Student: The target is a DUF596 domain-containing protein.

Target sequence: MKATCKELLEYKENLEGCSISTVWYVTPPERFSEKDFNFNQRKEFFLHLLRMLLETGKIRLGKHGEFLQGSVDELISRYDAAFPKTEGEWETRGEHLWFYEDDCPGGIVWIHDSGYEDWT

Starting minibinder: SPLERRVGDSVTIVKEKGRIIIAINVPAKGLPAIMKIPLREVTPEGIERFKERLRARIASSDLSEEEKEELVEAVAEGIIELARQ

A model of the two together, with the target as the first chain:
């Protein structure tokens, strides 16, 4: 499941400065809440959104003051591999607080139009 | 969490880094809407300006006019409550 072009523009414009945890928490779109939208589908939506934001250059990913290296594909694969595998595991790991654990690859650095690197 | 609040099924409010982020998922609107208000603007005047912005963002929804105003007031209360924490 993927954001539409209009949804991506809304997110790109208005999520600037939000932490990776907040991005998870305030997405996905309401149109998915009308379906049986499970944890894995939410994860896939989130990872695709992260990919799109990376591809546009609006964000980079970083941890401990250092940018993560690698292609967009490599970076998204690292998140996919580390992500809790089930909703039960997600809940046990503290839900969106998992993004702050050591096995999460990193967080979002927003690249503002000025070039300011906004470490979240 | 004490930094987050849900307003019915439609709105999520998060306090983060000196601001409040409001994610609006009104059923009939069909688009996510992300609004922000800096904590320094959580004043009587700032809240009234925010309410006008919110009314504009939900104007096209399927909610009745009464339901829209109830949502606007509930969101404003949630913003004020989170700002005090």

Every structure and binding outcome here is a computed prediction, not a measurement.

The first trial is I34R. Binder I34, on strand 4, rests against target N14, L15 and V26. Suppose this mutation is introduced: what happens to binding?

Tutor: It is predicted to weaken greatly. The variant has no reliable bound arrangement, so its contacts are unknown. A long, charged arginine probably fits poorly beside the target's nonpolar L15 and V26.

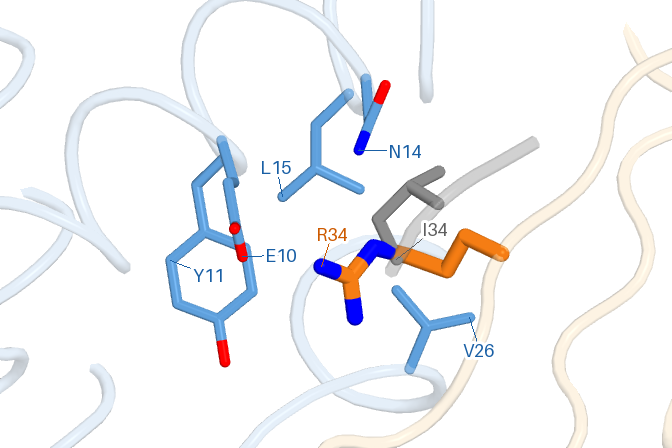
I34R near target N14, L15 and V26, with the old side chain gray, the new one orange and target residues blue. Here and below, any dashes link polar atoms that lie close in one sampled model; the text counts only contacts that most of the models share.

Student: Binder K17, in a loop, hydrogen-bonds to the backbone of target W119 and touches T120. True or false: K17R strengthens binding.

Tutor: True, predicted binding improves greatly, and this becomes the reference, the design that later mutations build on. R17 still touches target T120, hydrogen-bonds to the G17 backbone and forms a salt bridge with D118. Binder N25 also gains contact with target P29. Arginine's broad charged tip likely helps by engaging two partners at once.

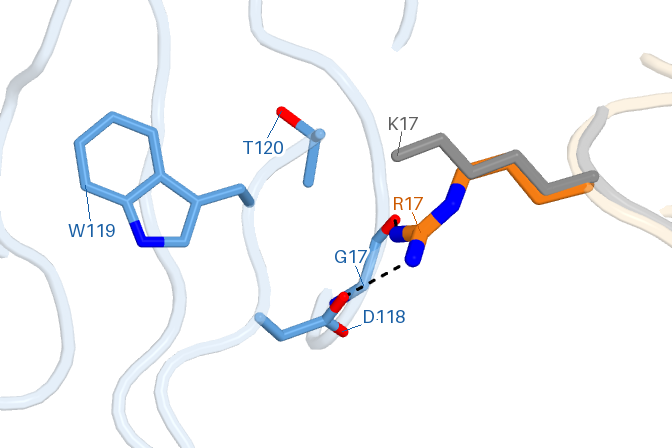
K17R with target G17, D118, W119 and T120.

Student: Binder I21, on strand 3, sits against target C18. True or false: relative to the reference, I21K would favor binding.

Tutor: False; it is expected to disfavor binding strongly. No dependable placement emerges, perhaps because burying lysine's charge at a nonpolar contact is costly.

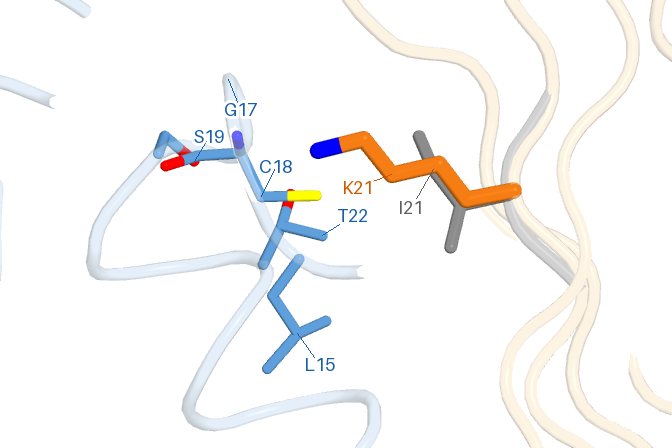
I21K overlaid on the earlier design's pose, near target L15, C18 and T22.

Student: Binder V14, on strand 2, lies against target Y25. What would V14T do?

Tutor: Binding would probably be much weaker, and the complex is uncertain. Threonine is about valine's size but replaces a methyl with a hydroxyl, suggesting that this spot needs a nonpolar surface.

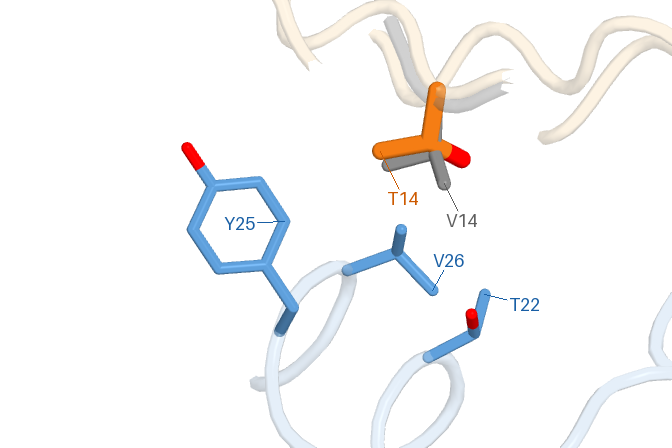
V14T overlaid on the earlier design's pose, near target T22, Y25 and V26.

Student: Binder R17 contacts target G17, D118 and T120. True or false: R17P strengthens binding.

Tutor: False; predicted binding gets far weaker, with no trustworthy placement. Proline cannot form the salt bridge, and its ring may also distort the loop.

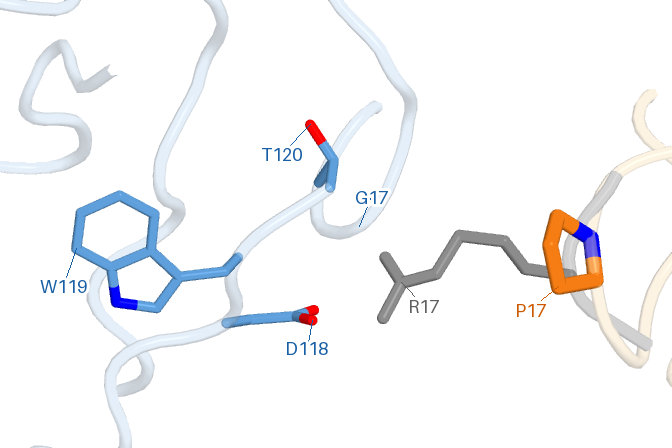
R17P overlaid on the earlier design's pose, near target G17, D118 and T120.

Student: Binder E16, on strand 2, lies against target S19 and hydrogen-bonds to its backbone, its side chain and T22. True or false: E16I would favor binding over the reference.

Tutor: False; the prediction is far worse and leaves the binder's position unresolved. Isoleucine's side chain cannot accept hydrogen bonds, which likely leaves those target groups without a partner.

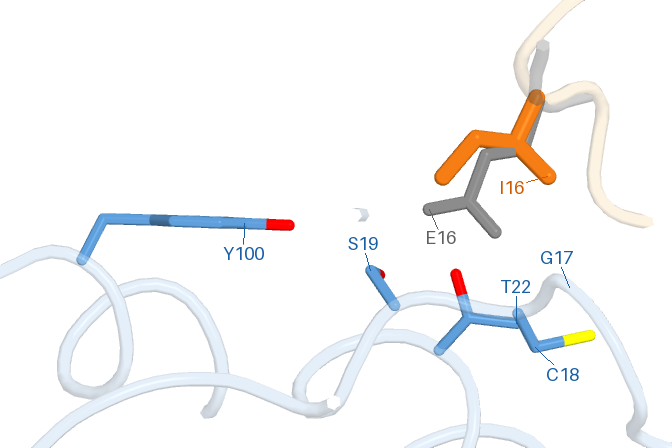
E16I overlaid on the earlier design's pose, near target S19, T22 and Y100.

Student: In the reference, binder I34 touches target Y11, N14 and L15, while its backbone hydrogen-bonds to E10. Suppose the mutation is I34E: what happens?

Tutor: Binding would probably weaken sharply, and no convincing complex emerges. Glutamate may suffer both from burial in a largely nonpolar patch and from repulsion by target E10.

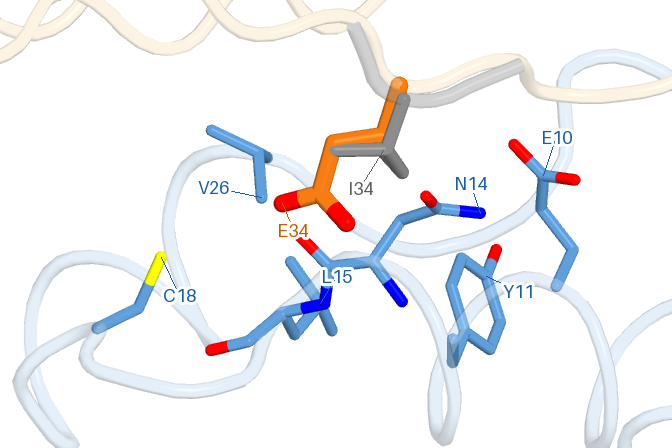
I34E overlaid on the earlier design's pose, near target E10, Y11, N14 and L15.

Student: R17M replaces the binder arginine that reaches target G17, D118 and T120. True or false: it strengthens binding.

Tutor: False; computed binding is much weaker, without a reliable bound structure. Methionine is long and flexible but uncharged, so length alone seems insufficient.

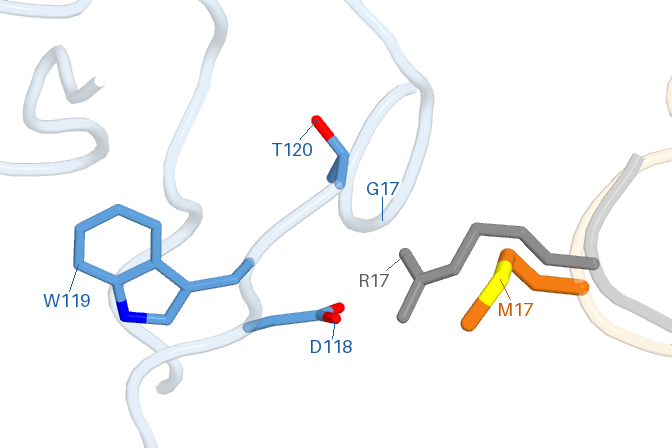
R17M with target G17, D118, W119 and T120.

Student: Binder R5, on strand 1, has no consistent contact with the target. True or false: relative to the reference, R5K would favor binding.

Tutor: True, the prediction improves, and R5K joins K17R in the reference. K5 has no consistent target contact either. Binder N25 loses a hydrogen bond to the backbone of target E30, and binder P32 loses contact with target P29. These changes do not explain the gain.

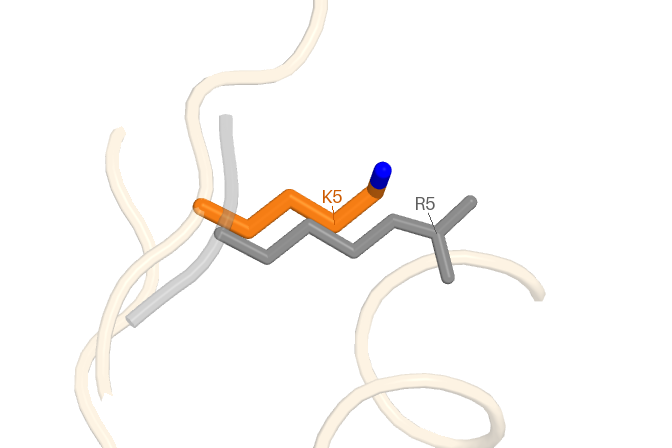
R5K, with no target residue close enough to draw.

Student: Binder P27, in a loop, leans on target E30. What would happen with P27K?

Tutor: Binding would probably fall steeply. K27 still touches target E30, but no salt bridge appears despite their opposite charges. The contacts leave the loss unexplained; proline's rigidity may help shape the loop.

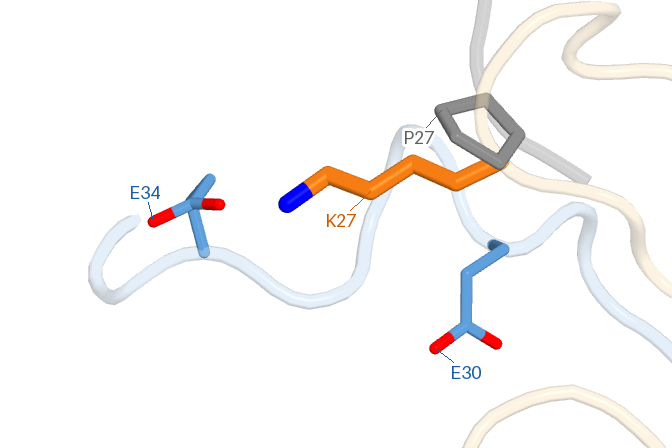
P27K with target E30 and E34.

Student: Binder I34 still meets target E10, Y11, N14 and L15. True or false: I34L strengthens binding.

Tutor: False; modelled binding gets far weaker. L34 keeps target Y11, N14 and L15 and adds V26, but loses its backbone hydrogen bond to E10. Binder E16 and R19 gain contacts, while binder N25, P32 and K36 lose contacts with target P29, E7 and E16, respectively. Leucine's different branching may shift how the binder sits.

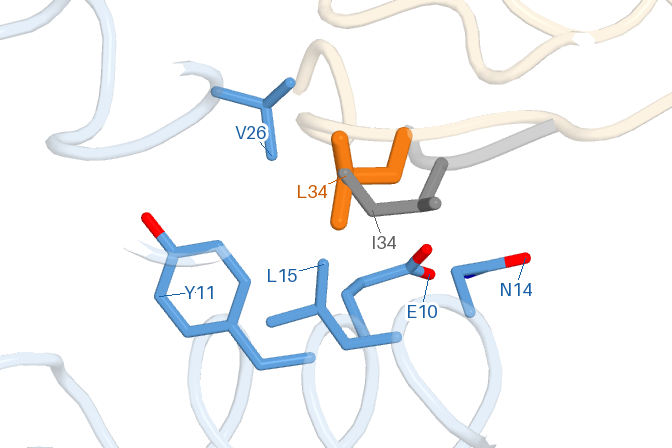
I34L with target E10, Y11, N14, L15 and V26.

Student: Binder R17 now engages the backbone of target G17 and the charge of D118. True or false: R17V would favor binding over the reference.

Tutor: False; it is predicted to disfavor binding heavily. V17 makes no lasting target contact, presumably being too short and nonpolar to replace either interaction.

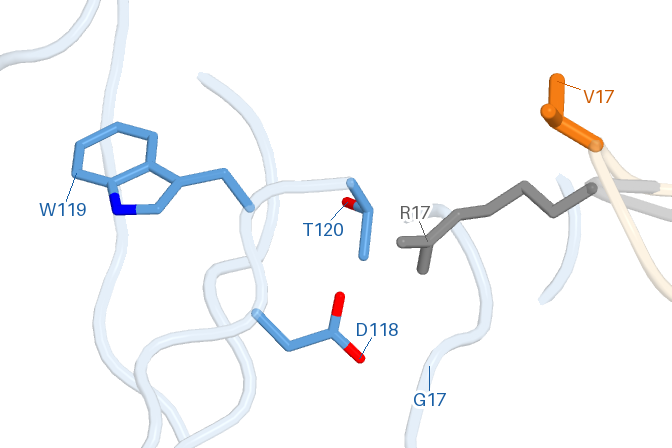
R17V with target G17, D118, W119 and T120.

Student: Binder I13, on strand 2, has no regular contact with the target. Suppose I13L is introduced: how does binding respond?

Tutor: It would likely improve, and the reference now carries I13L alongside R5K and K17R. L13 only grazes target Y25, but binder V14 gains contact with target V26, and binder P32 with target E10. The benefit may be indirect, through a small adjustment of the strands.

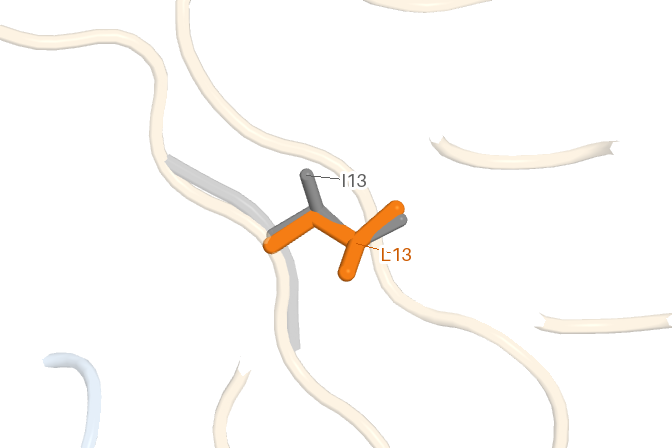
I13L, with no target residue close enough to draw.

Student: Binder R57, on helix 1, forms a salt bridge with target E10. True or false: R57H strengthens binding.

Tutor: False; predicted binding is much weaker. H57 has no stable target contact. Despite some gains elsewhere, binder T12 and V14 lose target V26, and binder G30 loses its backbone hydrogen bond to target K6. Histidine, shorter and usually neutral, probably cannot sustain the salt bridge.

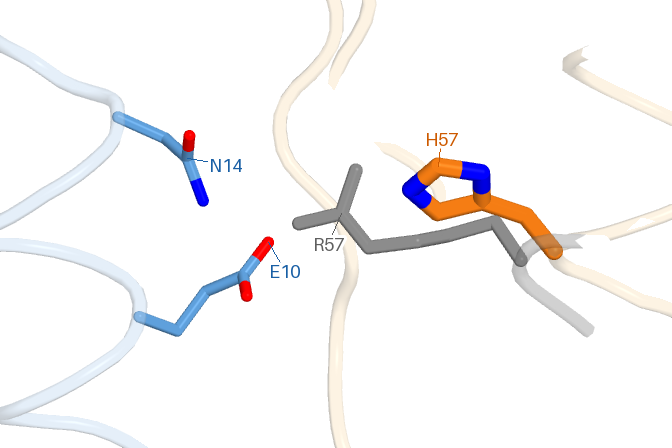
R57H with target E10 and N14.

Student: With L13 in the binder, I34 retains its backbone bond to target E10 and its packing against Y11, N14 and L15. True or false: relative to this reference, I34L would favor binding.

Tutor: False; expected binding is again far worse. L34 keeps the packing, but its backbone bonds to target N14 instead of E10. Binder N25 gains target E30, while binder E4 loses packing against target H96, and binder T12 and V14 lose target V26. Both leucine trials suggest that shape matters here as well as hydrophobicity.

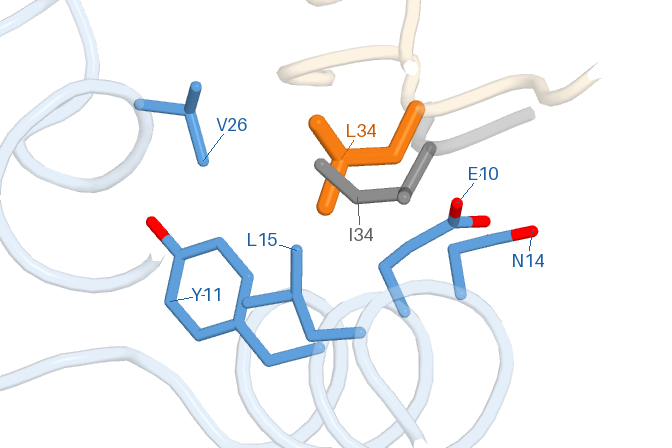
I34L with target E10, Y11, N14, L15 and V26.

Student: Binder E16 hydrogen-bonds to target S19 and T22. What would E16T do?

Tutor: Binding would probably weaken greatly, and the binder cannot be placed reliably. Threonine can form hydrogen bonds, so its poor showing, like isoleucine's, suggests a need for glutamate's reach or charge.

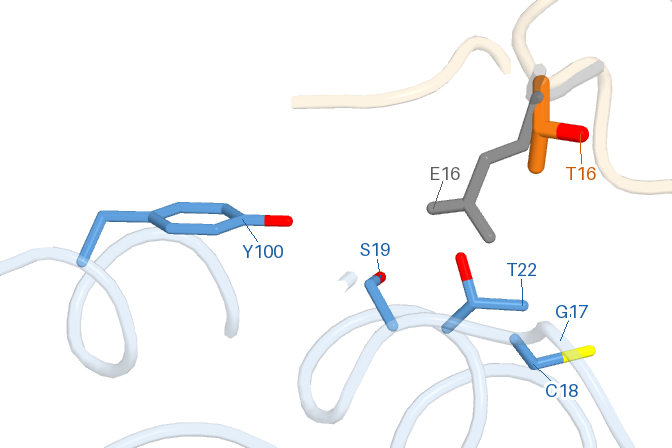
E16T overlaid on the earlier design's pose, near target S19, T22 and Y100.

Student: Which design ranks best overall?

Tutor: The one carrying R5K/I13L/K17R. It is predicted to bind far better than the start, with a confidently modelled interface.

Final sequence: SPLEKRVGDSVTLVKERGRIIIAINVPAKGLPAIMKIPLREVTPEGIERFKERLRARIASSDLSEEEKEELVEAVAEGIIELARQ

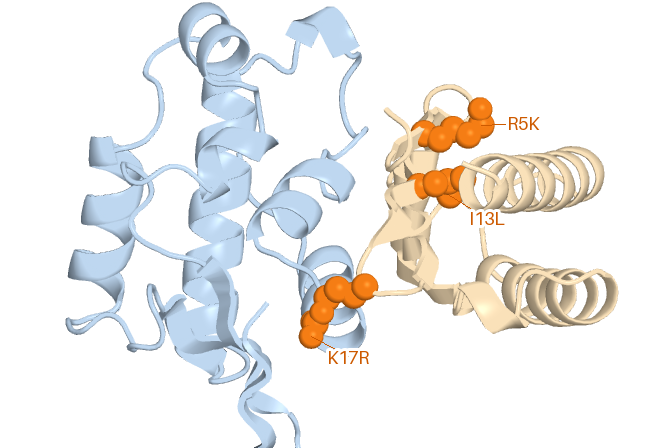
The whole final complex, with the target pale blue, the binder pale orange and side chains that differ from the start as orange spheres.

Student: What does this target want from a binder?

Tutor: The predictions favor strands presenting closely fitted nonpolar side chains: binder V14 against target T22, Y25 and V26, binder I21 against target C18, and binder I34 against target Y11, N14 and L15. Around these, they favor long, charged side chains: glutamate at binder position 16 for target S19 and T22, arginine at 17 for target G17 and D118, and arginine at 57 for target E10.

They also prefer K5, L13 and P27 in the binder, for less clear reasons. Binder E4, R19, N25 and K36 add modelled hydrogen bonds, though no trial tests their importance.

The predictions argue against putting charge or polarity into the nonpolar contacts, or replacing the charged anchors with neutral residues. Even swaps that look conservative, such as V14T and I34L, carry a large predicted cost.